# Side-chain choices in a minibinder against YedF

The sulfurtransferase-like selenium metabolism protein YedF, from Clostridium gasigenes, posed a problem of mixed chemistry. The site was largely helical, with nonpolar side chains lying among charged and polar ones. Covering nonpolar surface is generally favorable, but stripping water from a polar neighbor carries a cost unless the binder supplies a partner for it.

Target sequence: MKNINCRELSTPQLAVEVIEEKIKAANNNKNDLTIVVASNLLGEGDSNLGELLMKSYIYSLSESVNLPDNLIFINSGVKLTCQGSKVIDSLTSMKEKGVNILDCGTCLDFYGLKEKLLVGDVGNMYLIVQLMNESKNTIKI

Starting minibinder, 88 residues: GGPTPAEMAAYERAAAQILAMGGNSELKLRTILKAVLDVERELKEELRAGAKDPRQTRDKILTVKVLKKRVKERLAAVIAARNAKNNQ

The two are predicted to dock like this:
Amino acid sequence: MKNINCRELSTPQLAVEVIEEKIKAANNNKNDLTIVVASNLLGEGDSNLGELLMKSYIYSLSESVNLPDNLIFINSGVKLTCQGSKVIDSLTSMKEKGVNILDCGTCLDFYGLKEKLLVGDVGNMYLIVQLMNESKNTIKI
Amino acid sequence: GGPTPAEMAAYERAAAQILAMGGNSELKLRTILKAVLDVERELKEELRAGAKDPRQTRDKILTVKVLKKRVKERLAAVIAARNAKNNQ
């Protein structure tokens, strides 16, 4: 608690203090989990099954109590955040819960999808590497 | 009614305090945004469950909504500036 010993806090300042406490707690536990989605298919095998499994994975993740701090899409994975994707609602739900959703800019350009992005922010490889390296756990799927 | 001009000014000052903690750091702003979203959810639940002081809880929610808007705007600006640099 900072700077409360001299005056009563106004209601906006009470909200500020609660948020500051949340930020302090988050900094103590930051970058616990980053998930890198490197393909629009989950796994290497039958592509029809891979497509079904990826849809199931993203939906189940969005319903989980243990959300990642960062959800990063690279290579063909960027298709999942763009027009035509069947997982946009699940991704939007995770964004509203505070998940940092990031798309590889080079990958979006390669597939011609930059103007079709529906969820997530465009990132460069420097930011992606930083997030992967600073996370306590990084999972690639 | 809605907040008075004096109340809005107080909400904006509170938002500015938190925004200063993030500066122009994308990572810090993302952490702040997550904290803001968590607090908003908790306050809305408090109000729905029968807050002891509903007016105070609604005022906190309004403060948090102003902050949420400002953090999202700053984060968008930081991302846009990074993208402009990468297009050089």
């Amino acid at each position: 608690m900072k700077n409360i010993n001299c005056r009563e806090l106004s209601t906006p300042q009470l909200a500020v203090e609660v948020i500051e406490e949340k930020i302090k707690a988050a900094n103590n536990n930051k970058n616990d989990l980053t998930i890198v989605v490197a393909s629009n298919l989950l796994g290497e095998g039958d592509s029809n099954l891979g497509e079904l499994l990826m849809k199931s994975y993203i939906y189940s993740l969005s319903e989980s109590v243990n959300l990642p701090d960062n959800l990063i899409f690279i290579n063909s994975g960027v298709k999942l955040t763009c027009q035509g994707s069947k997982v946009i609602d699940s991704l939007t739900s995770m964004k509203e819960k505070g998940v940092n959703i990031l798309d590889c800019g080079t990958c979006l350009d390669f597939y011609g999808l930059k103007e079709k992005l529906l969820v997530g922010d465009v990132g460069n490889m420097y930011l992606i590497v930083q997030l992967m390296n600073e996370s306590k756990n990084t999972i690639k799927i | 009614g809605g907040p008075t001009p004096a109340e809005m000014a107080a909400y904006e000052r509170a938002a500015a305090q938190i925004l200063a903690m993030g500066g122009n750091s994308e990572l810090k702003l993302r952490t702040i945004l997550k904290a803001v979203l968590d607090v908003e959810r908790e306050l809305k639940e408090e109000l729905r469950a029968g807050a002891k002081d509903p007016r105070q809880t609604r005022d906190k929610i309004l403060t948090v909504k102003v902050l949420k808007k400002r953090v999202k705007e700053r984060l968008a600006a930081v991302i846009a500036a990074r993208n402009a640099k990468n297009n050089q």

All structures and outcomes here were computed, and none was measured in an experiment. Each variant was made from, and compared with, the best design so far, called the reference. Target residues are labelled as such, and all others belong to the binder.

## 1. Ile18 to Trp

Replacing Ile18 with Trp in helix 1 was predicted to destabilize the complex. Neither this variant nor the starting design could be placed reliably on the target, so contacts offered no explanation. The start remained the reference.

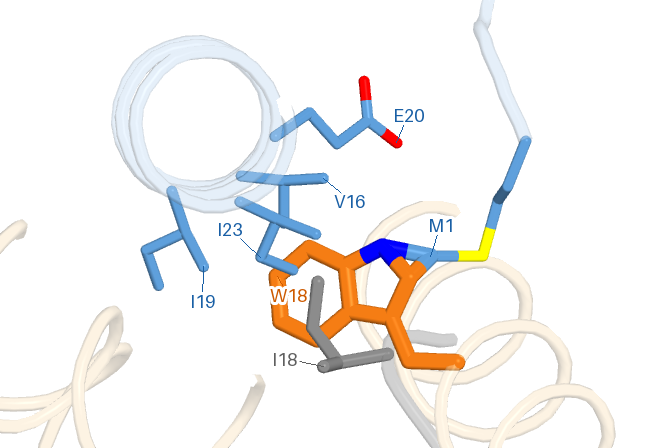
Ile18 to Trp near target Val16, Ile19 and Glu20, with the old side chain gray, the new one orange and target residues blue. Each close-up shows one of several predicted models, with close polar atoms joined by dashes; the text follows the consensus of the predictions, so the two can differ.

## 2. Arg30 to Tyr and Lys60 to Leu

Together, Arg30 to Tyr in helix 2 and Lys60 to Leu in helix 3 left predicted stability about the same. Tyr30 grazed target Asp69 and Gly98, while Leu60 rested against target Thr11, Leu14 and Ala15. The reference had no dependable contacts for comparison, and neither replacement was kept.

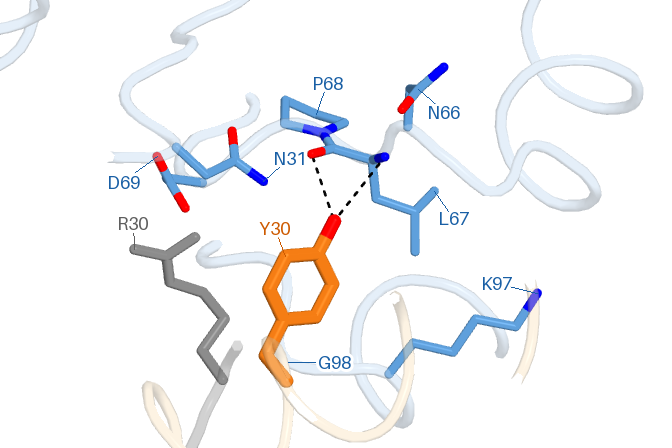
Arg30 to Tyr, with target residues including Asp69 and Gly98.

## 3. Ile32 to Lys and Lys34 to His

Two helix 2 replacements, Ile32 to Lys and Lys34 to His, were predicted to make little difference. The binder's position was uncertain before and after, and the reference stood.

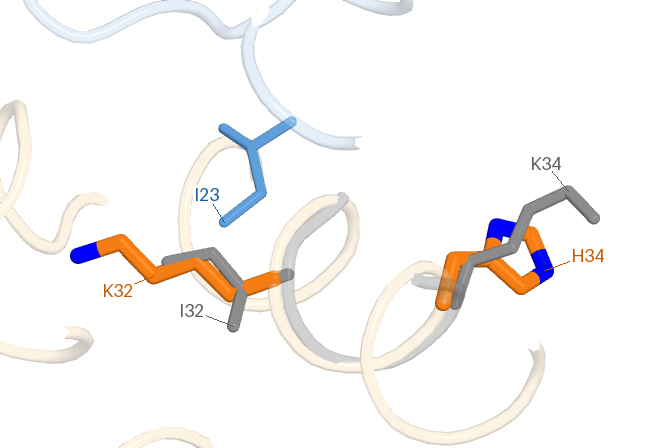
Ile32 to Lys and Lys34 to His with target Ile23, the old binder overlaid on the new pose.

## 4. Asp59 to Gln

Changing Asp59 to Gln had no appreciable predicted effect. It removed a negative charge from helix 3 but left the binding arrangement unresolved, and it was set aside.

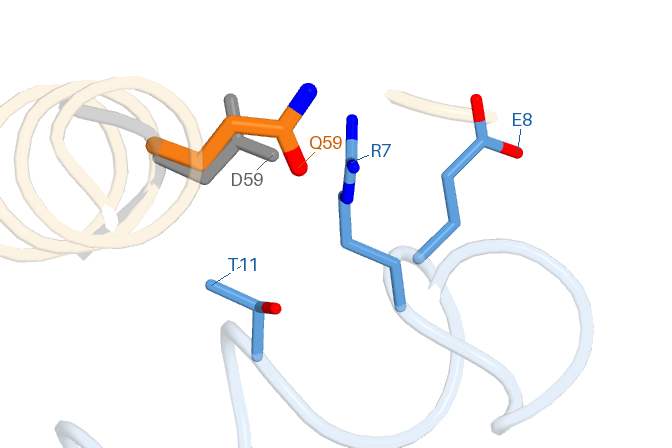
Asp59 to Gln with target Arg7, Glu8 and Thr11, the old binder overlaid on the new pose.

## 5. Glu26 to Val and Ala35 to Ile

Predicted stability held level with Glu26 to Val and Ala35 to Ile, both in helix 2. Val26 found no consistent partner, whereas Ile35 lay against target Lys22 and Ile23. That packing brought no net advantage, so neither was retained.

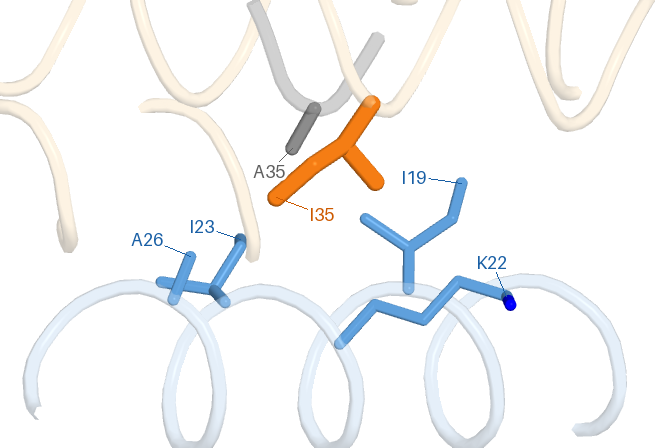
Ala35 to Ile with target Ile19, Lys22, Ile23 and Ala26.

## 6. Ile79 to Lys and Arg82 to Ala

The helix 3 pair Ile79 to Lys and Arg82 to Ala was predicted to stabilize the complex, and this variant became the reference. The binder now had a defined placement, yet neither new residue touched the target consistently. The effect may have been indirect, perhaps through alanine's preference for helices, but neither replacement was tested alone.

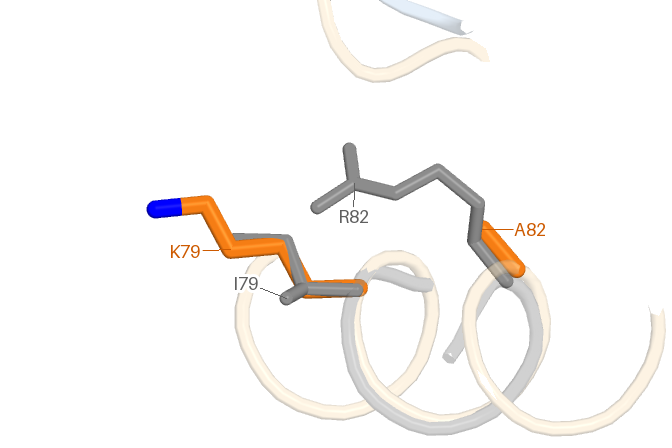
Ile79 to Lys and Arg82 to Ala, the old binder overlaid on the new pose, with no target residue near enough to draw.

## 7. Leu67 to Lys

Leu67 to Lys, in helix 3, was predicted to destabilize the complex severely and was rejected. Leucine had packed against target Ile19, and with lysine the binder lost its reliable placement. A likely reason was the cost of bringing a charge against a nonpolar patch.

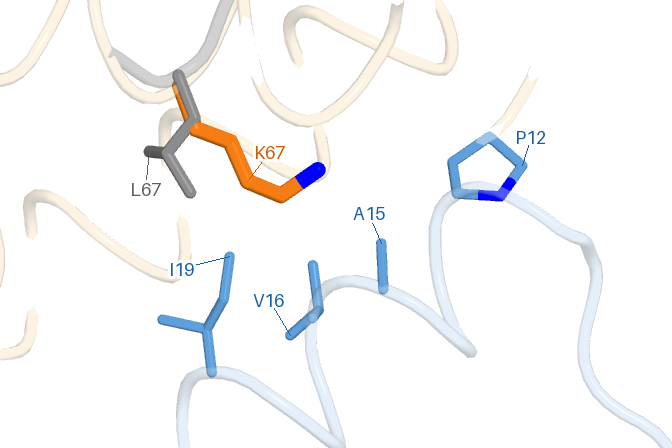
Leu67 to Lys with target Ala15, Val16 and Ile19, the variant overlaid on the earlier pose.

## 8. Ile18 to Trp and Glu42 to Asp

A large destabilization was predicted for Ile18 to Trp with Glu42 to Asp. In the reference, Ile18 sat against target Val16, Ile19 and Glu20, and Glu42 in helix 2 formed a salt bridge with target Lys22. The variant had no trustworthy pose and was dropped. Tryptophan may have been too bulky, consistent with variant 1, and the shorter aspartate may have reached the lysine poorly.

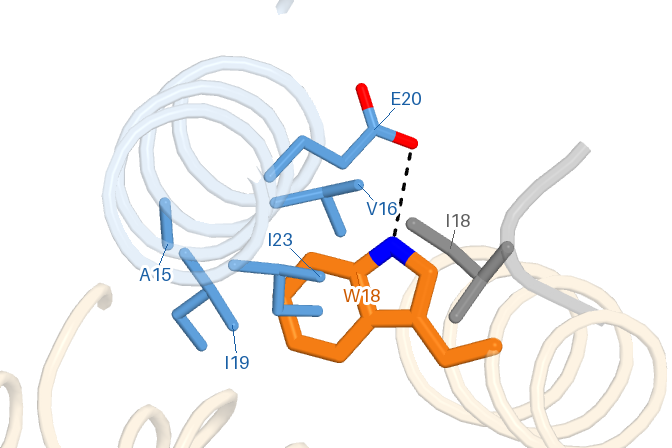
Ile18 to Trp with target Val16, Ile19, Glu20 and Ile23.

## 9. Asn86 to Leu

Asn86 to Leu, near the end of helix 3, was predicted to stabilize the complex greatly. Asparagine had made no lasting contact, whereas leucine packed against target Asn124 and Tyr126. Elsewhere, Glu26 gained a hydrogen bond to target Asn124 and Lys85 settled against target Tyr126, although Ile18 lost contact with target Glu20.

A nonpolar side chain covering the aromatic ring probably anchored this end of the helix. As the only replacement, Leu86 could take the credit, and it entered the reference.

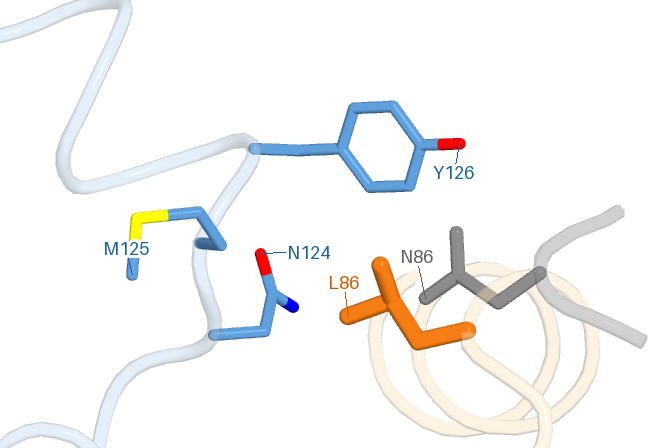
Asn86 to Leu with target Asn124, Met125 and Tyr126.

## 10. Glu26 to Asp and Leu67 to Ile

Combining Glu26 to Asp with Leu67 to Ile was predicted to destabilize the complex. Asp26 still met target Leu127 but lacked the hydrogen bond to target Asn124. Ile67 only brushed target Val16 and Ile19, much as leucine had brushed the latter. Leu27 and Arg30 both left target Leu127, while Arg30 reached target Asn100 and Lys79 formed a salt bridge with target Asp121. Lost nonpolar packing may have outweighed those gains, and the reference was unchanged.

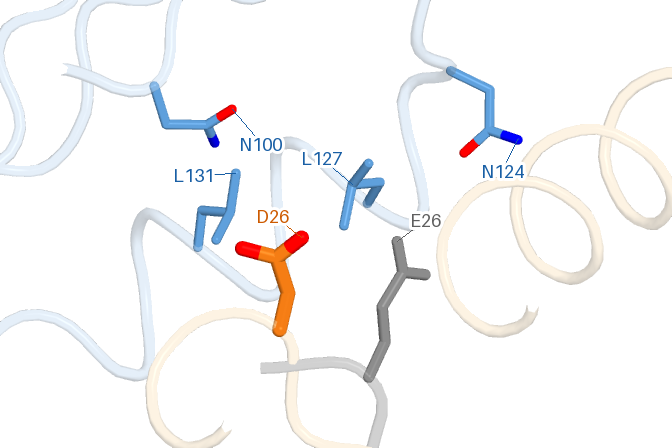
Glu26 to Asp with target Asn100, Asn124, Leu127 and Leu131.

## 11. Val36 to Trp and Lys79 to Asn

The variant carrying Val36 to Trp and Lys79 to Asn was predicted to form a less stable complex and was discarded. Val36, in helix 2, had contacted target Ile19, and tryptophan reached target Ala15 as well. Position 79 skimmed target Asn124 either way.

Some packing appeared elsewhere, but Gln17 lost its hydrogen bond to target Gln13, Ile18 left target Ile19, and Met21 left target Ile23. The large ring may have displaced helix 1, though it was not tested separately.

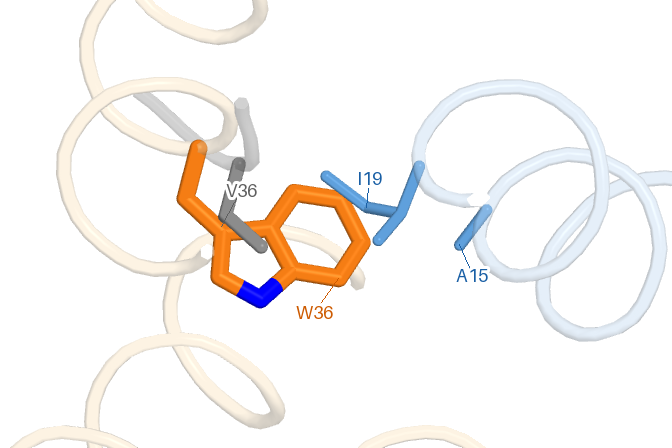
Val36 to Trp with target Ala15 and Ile19.

## 12. Tyr11 to Arg and Leu86 to Val

Tyr11 to Arg, in helix 1, and Leu86 to Val were together predicted to destabilize the complex sharply. Tyr11 had lain against target Pro12, and Leu86 against target Asn124 and Tyr126, but their replacements scarcely reached these partners. Aromatic rings pack well against proline, and valine is shorter than leucine, so either loss could have mattered. Neither change was kept.

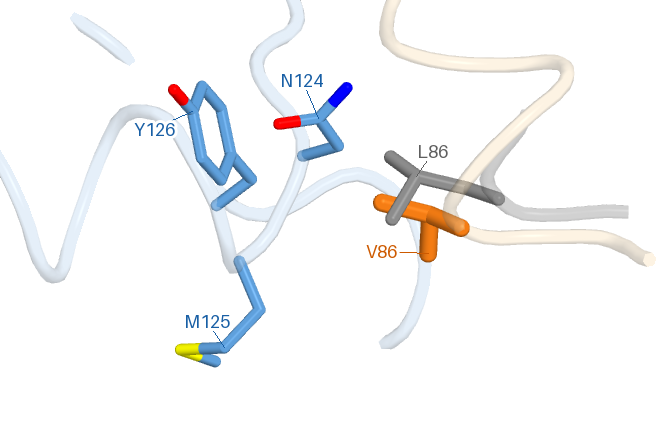
Leu86 to Val with target Asn124, Met125 and Tyr126.

## 13. Ile18 to Arg and Thr63 to Ile

Predicted stability fell steeply with Ile18 to Arg and Thr63 to Ile. Arg18 kept contact with target Val16 and formed a salt bridge with target Glu20, but gave up target Ile19. In helix 3, Ile63 added target Thr11 to threonine's contacts with target Pro12 and Ala15. Gln17, Met21 and Asp59 lost contacts, while Ala35 reached target Ile23. The new charge pair apparently could not repay the disturbed packing, and the reference stayed.

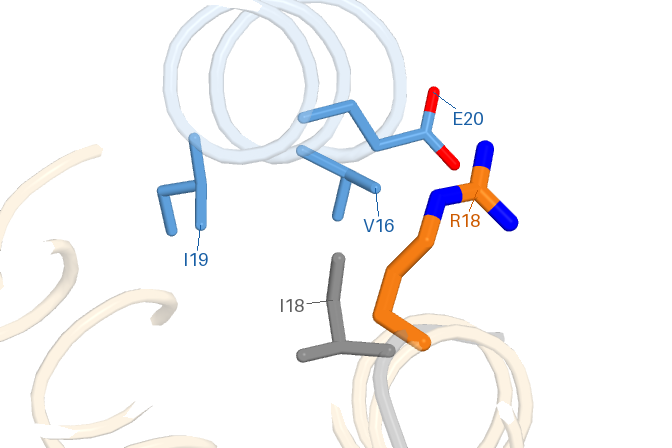
Ile18 to Arg with target Val16, Ile19 and Glu20.

## 14. Ala10 to Gly and Gln17 to Ala

In helix 1, Ala10 to Gly with Gln17 to Ala was predicted to be roughly neutral and was not adopted. Position 10 remained at the fringe of target Pro12. Ala17 could not make glutamine's hydrogen bond to target Gln13, which suggested that this bond contributed little here.

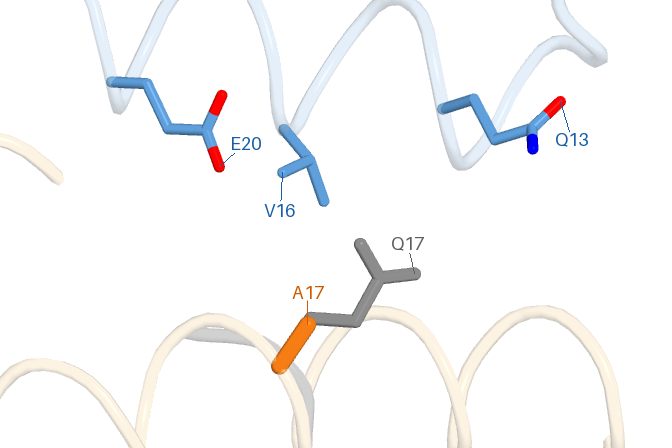
Gln17 to Ala with target Gln13, Val16 and Glu20.

## 15. Glu26 to Leu and Arg30 to Ala

Changing Glu26 to Leu and Arg30 to Ala was predicted to destabilize the complex strongly. Leu26 still touched target Leu127 but could not hydrogen-bond to target Asn124. Ala30 lost both arginine's salt bridge with target Asp121 and its packing against target Leu127. Leu27 also shifted from target Leu127 and Gln130 to target Glu134, and Lys85 left target Tyr126. Removing two polar partners at once probably loosened this region, and the variant was rejected.

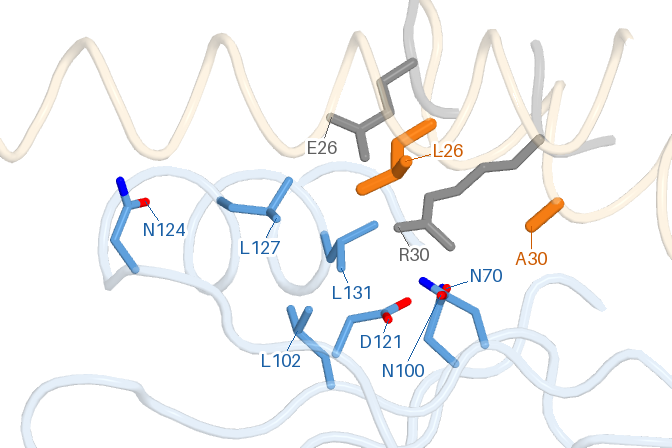
Glu26 to Leu and Arg30 to Ala, with target residues including Asp121, Asn124 and Leu127.

## 16. Asp59 to Glu and Lys60 to Met

Little change in stability was predicted for Asp59 to Glu with Lys60 to Met. Position 59 stayed against target Thr11, and position 60 against target Thr11, Leu14 and Ala15. Methionine plausibly did the same work as lysine's hydrocarbon stem. Extra packing by Ala14, Ile18 and Leu67 brought no clear benefit, so the reference held.

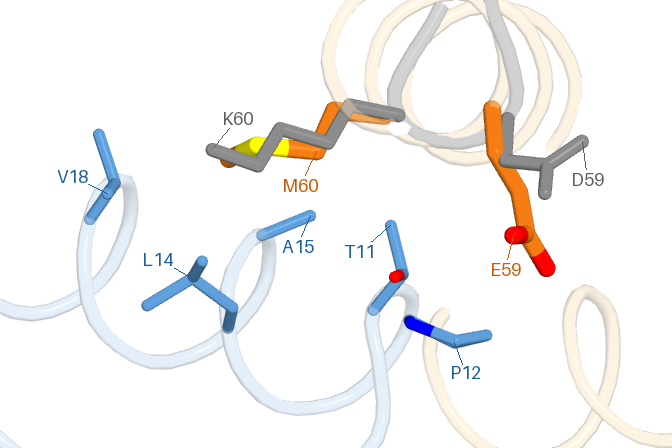
Asp59 to Glu and Lys60 to Met with target Thr11, Leu14 and Ala15.

## 17. Glu26 to Asp and Lys79 to Ile

Glu26 to Asp, paired with Lys79 to Ile, was predicted to stabilize the complex, and both were carried forward. Asp26 stayed against target Leu127 without the hydrogen bond to target Asn124, which bonded to Asn83 instead. Ile79, like lysine, only skimmed target Asn124. Gln17 gained packing against target Val16, and Arg30 lost its salt bridge with target Asp121.

The exchange of hydrogen bonds may have helped, but context evidently mattered. Asp26 had been part of an unfavorable pair in variant 10, and removing Ile79 part of a favorable one in variant 6.

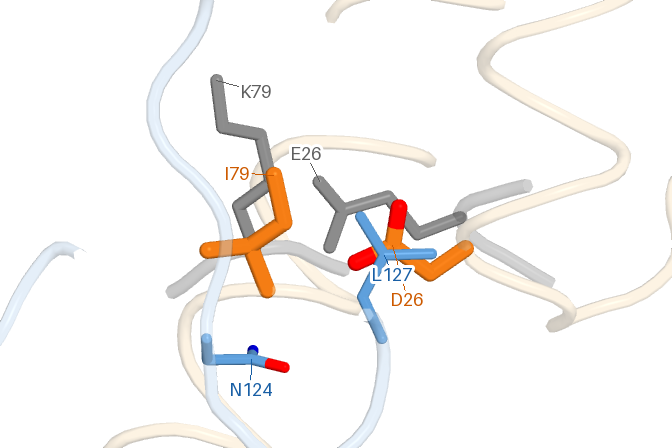
Glu26 to Asp and Lys79 to Ile with target Asn124 and Leu127.

## 18. Ile18 to Leu

Replacing Ile18 with Leu left the complex about as stable in the prediction. Leucine preserved packing against target Val16 and Ile19, though not target Glu20, while Gln17, Lys60 and Lys85 lost contacts elsewhere. An aliphatic side chain of the same size seemed sufficient, but the reference kept isoleucine.

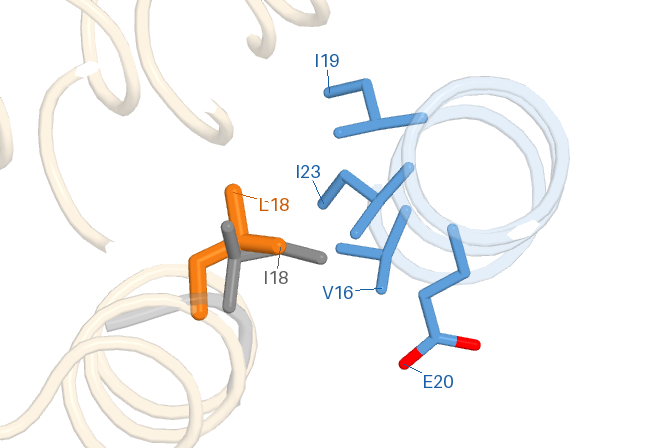
Ile18 to Leu with target Val16, Ile19, Glu20 and Ile23.

## 19. Gln17 to Thr and Asn83 to His

Gln17 to Thr with Asn83 to His was predicted to destabilize the complex greatly and was not kept. Gln17 had hydrogen-bonded to target Gln13 and Glu20 and packed against target Val16, whereas threonine only grazed the last two. In helix 3, His83 lost asparagine's hydrogen bond to target Asn124, and Lys85 slipped off target Tyr126. The earlier tolerance of Ala17 pointed toward position 83, but that test used a different reference, and threonine suits helices less well than alanine.

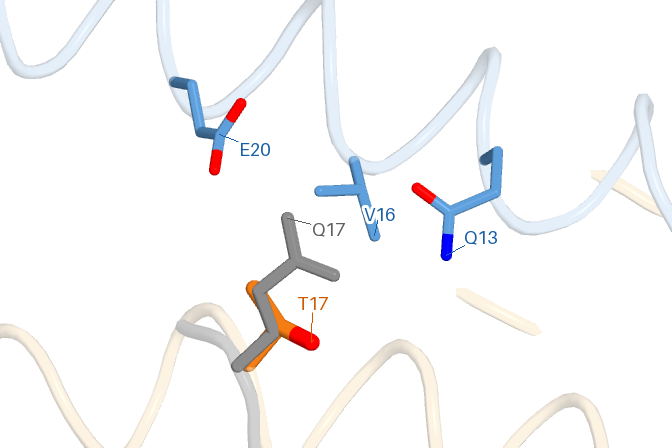
Gln17 to Thr with target Gln13, Val16 and Glu20.

## The resulting design and the target's preferences

Variant 17 was the best design, with a confidently modelled interface and far greater predicted stability than the start. Its net replacements were Glu26 to Asp, Arg82 to Ala and Asn86 to Leu, since position 79 had returned to isoleucine.

Final sequence: GGPTPAEMAAYERAAAQILAMGGNSDLKLRTILKAVLDVERELKEELRAGAKDPRQTRDKILTVKVLKKRVKERLAAVIAAANAKLNQ

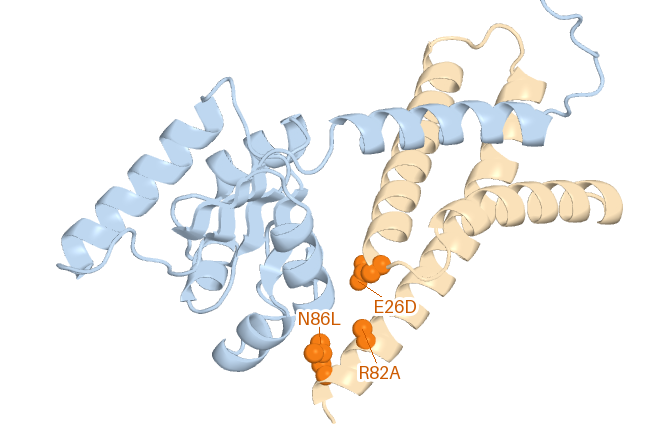
The final complex, with the target pale blue, the binder pale orange and side chains that differ from the start as orange spheres.

The predictions favored medium-sized aliphatic residues around target Val16 and Ile19: Ile or Leu at position 18, with Val36 and Leu67. Met21 and Ile32 extended this nonpolar cover to target Ile23. The clearest single gain came from leucine at position 86, against target Asn124 and Tyr126.

Evidence from paired replacements, and therefore less certain, favored aromatic Tyr11 against target Pro12, acidic Glu42 opposite target Lys22, and Asn83 as a hydrogen-bond partner for target Asn124. It also supported keeping Arg30 and an acidic residue at position 26 beside target Leu127. Positions 59 and 60 were more forgiving.

The predictions disfavored variants that put tryptophan or a positive charge next to target Ile19, shortened Leu86, or removed polar partners around target Asn124. Overall, they favored preserving snug nonpolar packing over gaining a salt bridge at its expense.